Designing a nanobody against a DUF721 protein

The target is a DUF721 domain-containing protein from Gammaproteobacteria, and the sequence used may be just one domain of it. The binding site spans helices and neighboring loops, mixing hydrophobic side chains with polar and charged ones.

Target sequence: MKHISEVLKNNLSNFKNISESLDKKTIILKSLKKNMGDLGQHITAAYLEKNNTLIIESINSEASSRIRFEELRIKKICEQLGFVPKKIKCLVKQGY

Starting nanobody: QVQLQESGGGLVQAGGSLRLSCAASRSLSGVNFTNWYRQPPGMQRELVATIVNLGTTVYADSVKGRFTISRDRARNTVYLQMNSLKPEDTGVYYCNAQSRNLRTGEVYDYWGQGTQVTVSS

Modelled complex:
């Protein structure tokens, strides 16, 4: 069983890489919007940068300030998604 | 170790509906994602739908609005409701569960054997 499982894992490696890349951006944003109550409606984007910083963009500075106070809640959501960001950075989307 | 078994596939006319089931041998509470993939004849396996442990769902653009992923925690079962089926939905559908070790970053995959869905015109 171990040998068969290992062979199947290796043969499917390309599918895993493609799947993981495609799903994470959408899952992060939708999970934050779903699990942060009314504040989630004010989140316009969420994504990881290469230095493992989670960027959260919001509609205005008031929403951005409120999101900063929710860091522990955001980290718990990320843990359920299978990662832990080193840093969370809250930005206001340009043009609001 | 988690064992996954798909069921509910079959032959259906275009415009029809099928519901796929993925029964897990134990609770999926320690799993980050449960997914449905499909493999059309002679093509690469592609992600169709995802449900995360928190309940968030995500769909491929090609099935959005027609397919719904859901789960029954008490039965350790994840479903894929497929409506308005098209011939291009034909393929082998696989259930997949993923868990990530937060300390090591290792991904653990569990796959079912697949169930055939054939949509005739």
């Amino acid at each position: 069983m171990k040998h068969i499982s290992e062979v199947l894992k290796n043969n499917l490696s390309n599918f895993k890489n493609i799947s993981e890349s495609l799903d994470k951006k959408t899952i992060i944003l939708k999970s934050l919007k779903k699990n942060m109550g009314d504040l989630g409606q004010h989140i316009t984007a969420a994504y990881l940068e290469k230095n493992n910083t989670l960027i959260i963009e919001s509609i205005n500075s008031e929403a951005s300030s409120r999101i900063r106070f929710e860091e522990l809640r955001i980290k718990k959501i990320c843990e359920q998604l299978g990662f832990v960001p080193k840093k969370i950075k809250c930005l206001v989307k340009q043009g609001y | 170790q988690v064992q996954l078994q798909e069921s509910g596939g079959g032959l259906v006319q275009a415009g029809g509906s099928l519901r796929l089931s993925c029964a897990a041998s134990r609770s999926l509470s320690g799993v980050n994602f449960t997914n449905w993939y499909r493999q059309p004849p002679g093509m690469q396996r592609e992600l169709v739908a995802t449900i995360v442990n928190l309940g968030t769902t995500v769909y491929a653009d090609s099935v959005k609005g027609r397919f719904t992923i859901s789960r029954d925690r008490a039965r350790n079962t994840v479903y894929l409701q497929m409506n308005s089926l098209k011939p291009e939905d034909t393929g082998v559908y696989y259930c997949n569960a993923q868990s990530r070790n937060l300390r090591t970053g290792e991904v653990y995959d569990y796959w079912g054997q697949g169930t055939q869905v054939t949509v005739s015109s």

Residues are numbered sequentially along each chain, without an antibody numbering scheme. Nothing here is measured: the structures are computed, and each outcome is inferred from how a model rates the interface.

The starting nanobody rests CDR1 and CDR2 against target Ile27, Gln80 and Leu81, while CDR3 reaches target Lys16 and the stretch from Glu79 to Val84. It serves as the first lead. Every substitution is in the nanobody, and each variant is built on and compared with the current lead.

1. What happens with L54Q in CDR2 and R100L in CDR3? Prediction: binding weakens. Leu54 had packed against target Ile77 and Gln80, while Arg100 hydrogen-bonded to the backbone of target Gly82, despite lying near the like-charged target Lys24. The variant has no reliable pose. Losing either the hydrophobic packing or the hydrogen bond could be responsible, and the starting design stays.

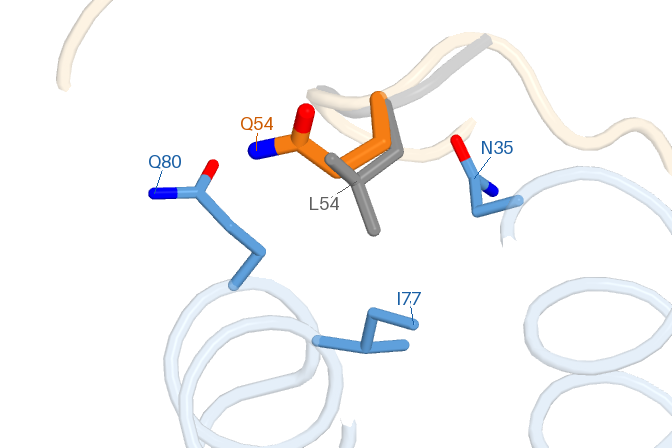
L54Q laid onto the earlier pose near target Asn35, Ile77 and Gln80, with the old side chain gray, the new one orange and target residues blue. Dashes in these pictures mark polar contacts in a single prediction; the discussion ignores those that don't recur across predictions.

2. How do N32Y and F33L in CDR1 fare with V52L in CDR2? Prediction: the variant is less likely to bind, by the model. All three original residues touched target Leu81, and Asn32 also hydrogen-bonded to the backbone of target Gln80. Resizing three neighbors may spoil their shared fit, but the model cannot place this variant with confidence. It is dropped.

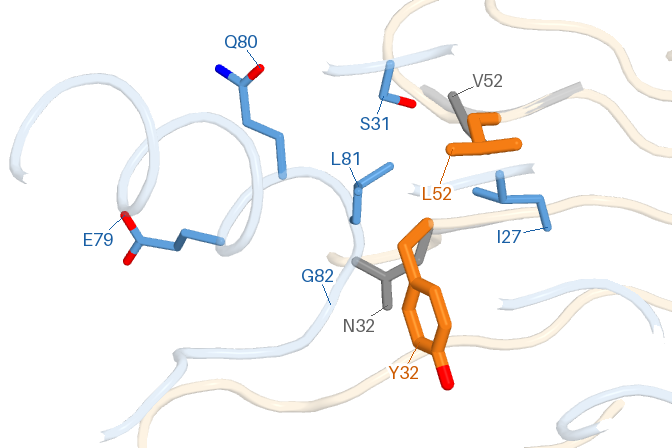
N32Y and V52L near target Ile27, Gln80 and Leu81.

3. What does D109E do in CDR3? Prediction: affinity is essentially unchanged. Asp109 formed a salt bridge with target Lys16, whereas the longer glutamate finds no lasting partner. The pose shifts, and new contacts, including a hydrogen bond from binder Asn32 to the backbone of target Glu79, may compensate. The lead stays as it is.

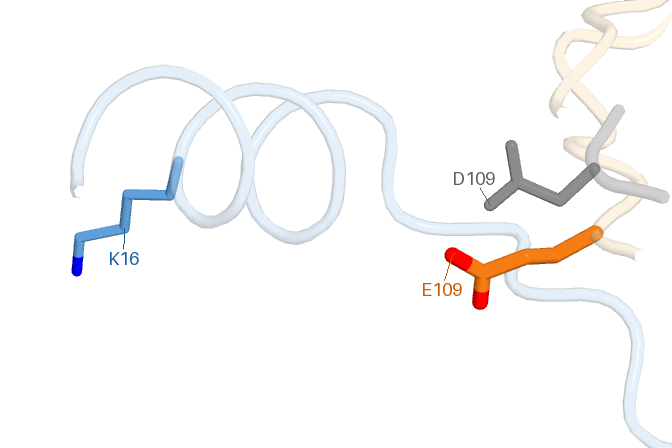
D109E with target Lys16.

4. What about Q98L and V107D, both in CDR3? Prediction: affinity increases greatly. Neither original residue had a steady target contact. Now Leu98 packs against target Phe15, Ile18 and Ser19, and Asp107 against target Leu12 and Phe15. Binder Arg100 and Asp109 also settle onto this region. Leucine is a natural match for such a hydrophobic patch, though the two substitutions share the credit. This becomes the current lead.

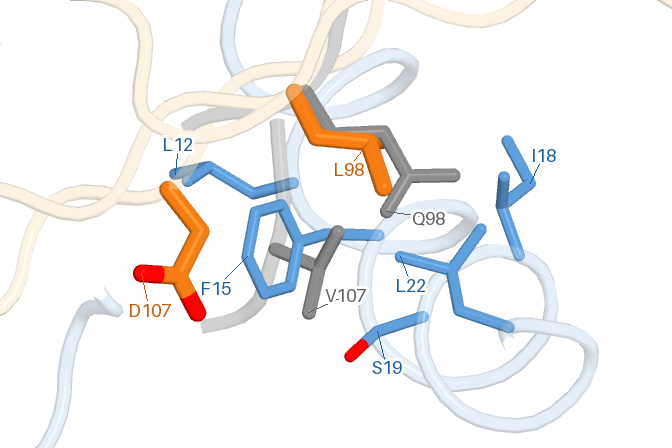
Q98L and V107D, with the old binder laid onto the new pose, near target Leu12, Phe15, Ile18 and Ser19.

5. How does CDR2 respond to N53T and G55T? Prediction: binding is severely impaired. Asn53 had hydrogen-bonded to target Gln80, and the backbone of Gly55 to target Lys34. Threonine branches close to the backbone and cannot adopt all of glycine's conformations, so it may distort this turn. No dependable pose emerges, and the pair is discarded.

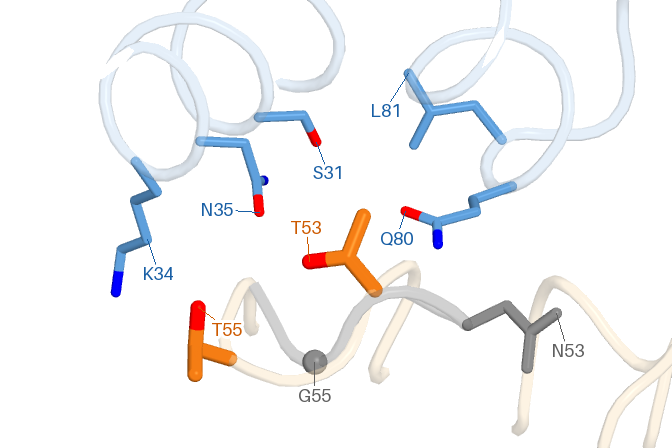
N53T and G55T near target Ser31, Lys34 and Gln80.

6. What follows from N32S in CDR1 with D107V in CDR3? Prediction: the pair is expected to hurt badly. Serine may be too short to keep Asn32's hydrogen bond to the backbone of target Gln80. Restoring valine also removes the aspartate that lay against target Leu12 and Phe15. The model finds no convincing pose, so either could be at fault, and the lead is kept.

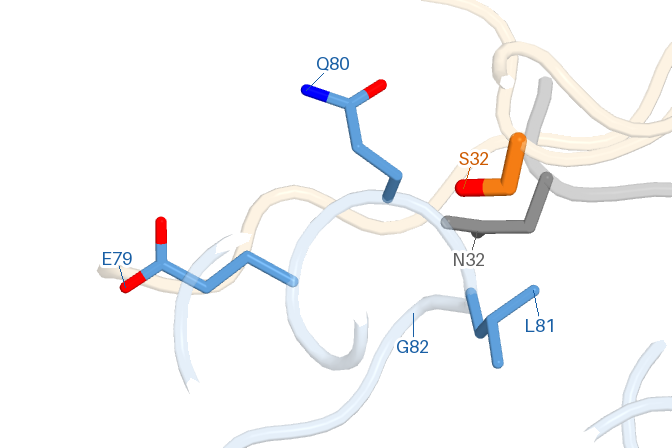
N32S near target Glu79, Gln80 and Leu81.

7. What is the effect of D107N and Y110N in CDR3? Prediction: affinity decreases. Asn107 only grazes target Asn11, Leu12 and Phe15, where aspartate had packed against the latter two. Position 110 has no steady target contact with either residue, though tyrosine might support the loop. Binder Leu98 also loses target Ser19. Neither substitution is retained.

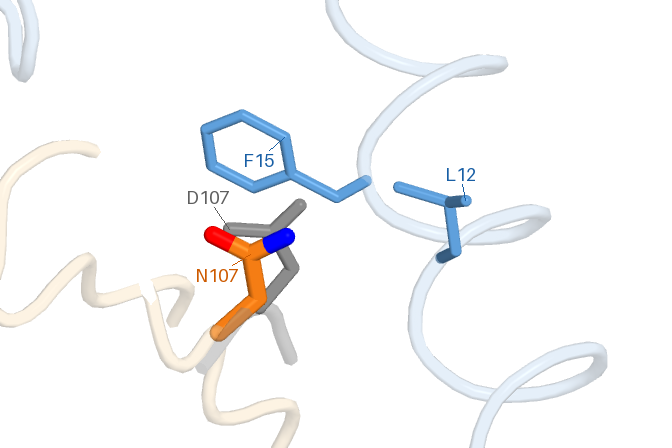
D107N beside target Leu12 and Phe15.

8. What does S99R change in CDR3? Prediction: it weakens binding. Arginine, like serine, merely brushes target Phe15, and neighboring binder Leu98 loses its contact with target Ser19. The bulky, charged side chain may disturb the loop while gaining no partner. Ser99 stays.

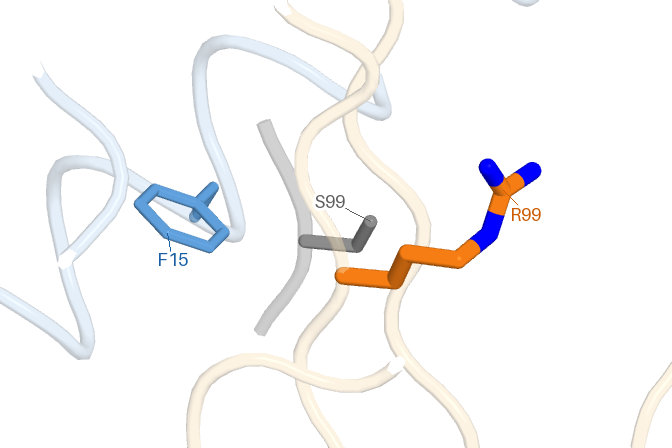
S99R beside target Phe15.

9. How does L54P fare in CDR2? Prediction: affinity falls sharply. Leucine packed against target Ile77, Gln80 and Leu81; proline keeps the last two but trades Ile77 for Ser31. Binder Asn53 loses its hydrogen bond to target Gln80, and binder Phe33 moves from target Ile27 toward Phe15. In this setting, proline's rigid ring may misalign the neighboring residues. The lead is unchanged.

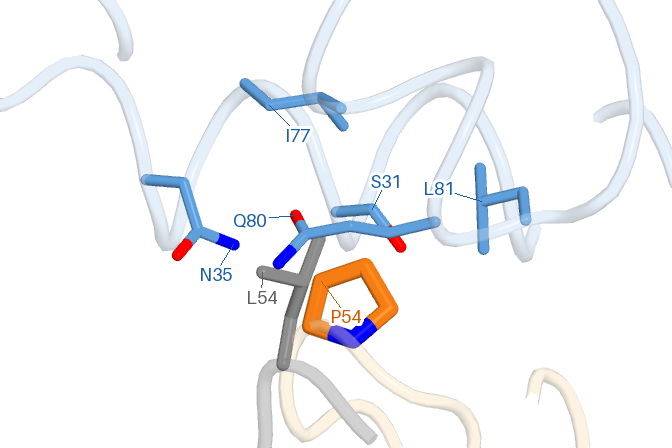
L54P among target Ser31, Ile77, Gln80 and Leu81.

10. What comes of E106R and D109S in CDR3? Prediction: binding is impaired. Arg106 reaches target Leu12, where glutamate had no steady contact. However, Asp109 had packed against target Asn14 and Ile18, and the smaller serine only skims target Asn11 and Phe15. That loss may outweigh the gain, though the effects cannot be separated. The variant is set aside.

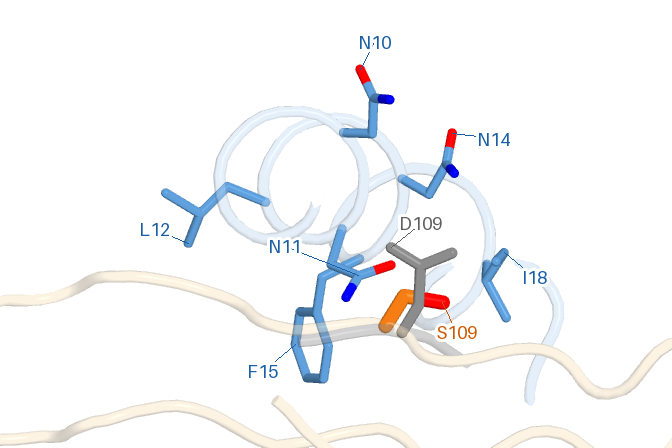
D109S near target Asn11, Asn14, Phe15 and Ile18.

11. And D109N alone? Prediction: it is expected to hurt. Asparagine is about the size of aspartate but neutral, and it makes only glancing contact with target Asn14, Phe15 and Ile18. Binder Leu98 again loses target Ser19. CDR3 appears to sit more loosely in this pose, and the lead stands.

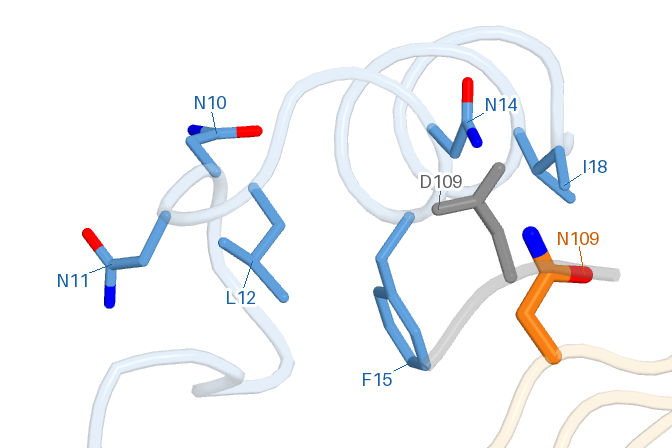
D109N near target Asn14, Phe15 and Ile18.

12. What happens when V52T and L54P in CDR2 join D109N in CDR3? Prediction: binding strengthens. The pose shifts, with Thr52 packing against target Leu81 as valine did. Pro54 gains a backbone hydrogen bond to target Asn35, and Asn109 bonds to the backbone of target Ser13. Neither bond appeared when those substitutions were made singly and were predicted to hurt, so the combination seems to permit a different fit. V52T is not tested alone. All three enter the current lead.

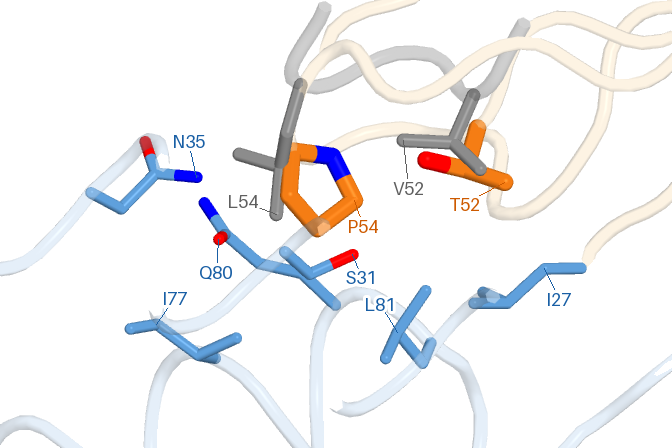
L54P and V52T near target Ser31, Asn35, Gln80 and Leu81.

13. How do N32T in CDR1 and L98I and N109Q in CDR3 perform? Prediction: the variant is far less likely to bind, by the model. Asn32 had hydrogen-bonded to the backbones of target Glu79 and Gln80, and Asn109 to that of target Ser13. Leu98 had packed against target Asn14, Phe15 and Ile18. These modest changes in length and branching leave no trustworthy pose, suggesting that at least one position needs a precise shape. None is kept.

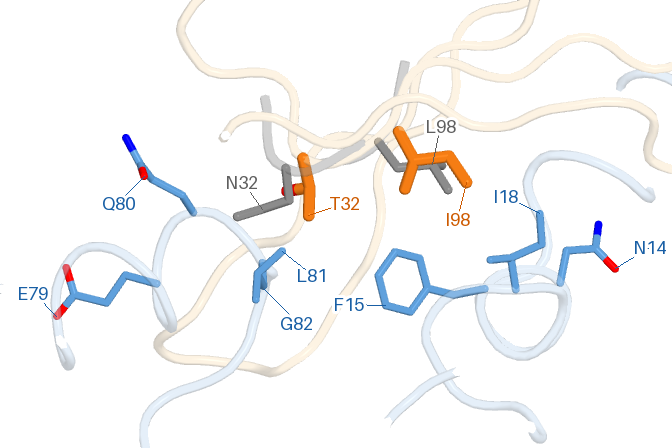
N32T and L98I near target Phe15, Ile18, Glu79 and Gln80.

14. What does E106K do in CDR3? Prediction: affinity increases. Neither glutamate nor lysine touches the target consistently, so the contacts do not explain the result. The charge reversal might influence the loop's own conformation. Lys106 is carried into the current lead.

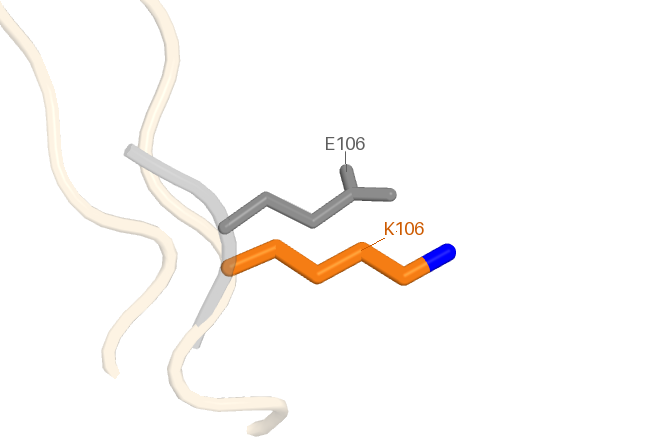
E106K, with no target residue close enough to be drawn.

15. What about L102K in CDR3? Prediction: binding weakens. Leucine packed against target Glu79, Gly82 and Val84, whereas lysine scarcely reaches Glu79 and forms no salt bridge with it. Binder Asn32 also loses target Leu81. Hydrophobic packing seems to suit this spot better than an opposite charge, and Leu102 stays.

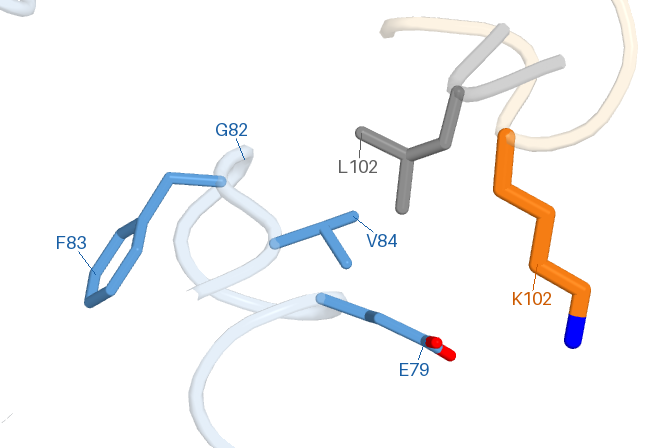
L102K near target Glu79, Gly82 and Val84.

16. How do P54F in CDR2 and L98Y in CDR3 fare? Prediction: they strongly impair binding. Phe54 touches target Asn35, Ile77 and Gln80, but loses proline's backbone hydrogen bond and its packing against target Ser31 and Leu81. Tyr98 keeps only target Asn14, giving up Phe15 and Ile18. The pose shifts, perhaps because one or both rings are too bulky. The lead is retained.

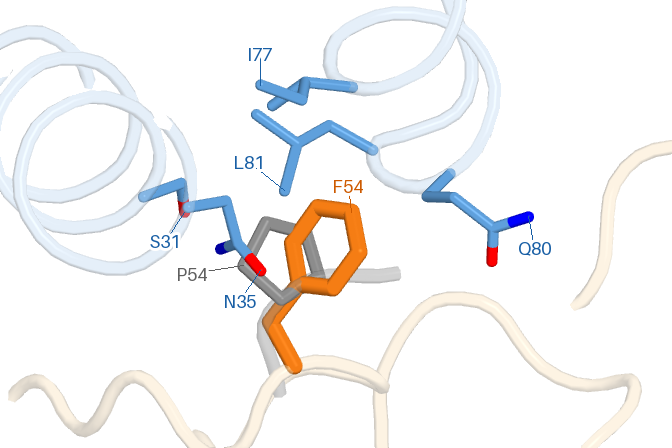
P54F near target Asn35, Ile77 and Gln80.

The best design overall is variant 14, carrying V52T, L54P, Q98L, E106K, V107D and D109N. It is predicted to bind far better than the starting nanobody, although confidence in its modelled interface is only moderate.

Final nanobody: QVQLQESGGGLVQAGGSLRLSCAASRSLSGVNFTNWYRQPPGMQRELVATITNPGTTVYADSVKGRFTISRDRARNTVYLQMNSLKPEDTGVYYCNALSRNLRTGKDYNYWGQGTQVTVSS

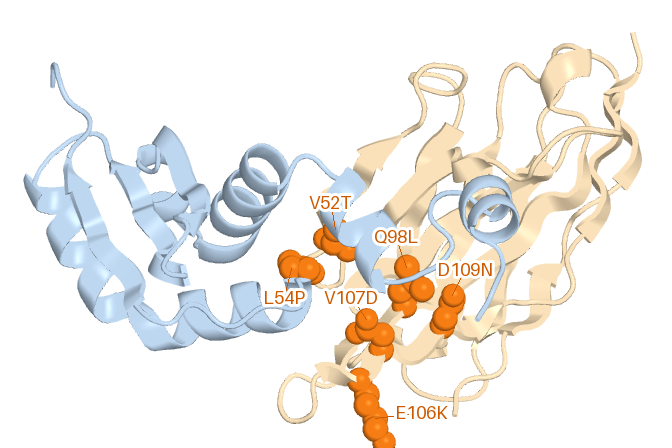
The whole final complex, with the target pale blue, the binder pale orange and side chains that differ from the start as orange spheres.

What does this target want from a binder? The predictions favor covering two patches. Around target Phe15 and Ile18, they favor hydrophobic packing from binder Leu98 and Phe33, with Arg100 and Asp107 also resting on Phe15. Around target Glu79 to Val84, they favor binder Leu102 for packing and the short amides of Asn32 and Asn53 for hydrogen bonds. Binder Thr52, Pro54 and Asn109 are favored as a set, with the last two bonding to target Asn35 and Ser13. Lysine is preferred to glutamate at binder position 106, for no visible reason.

The predictions argue against arginine at binder position 99, lysine at 102, and either Pro54 or Asn109 introduced alone. With less certainty, because these were changed in groups, they also discourage aromatic rings at 54 and 98, threonines at 53 and 55, and replacing Asn32 or Asp107.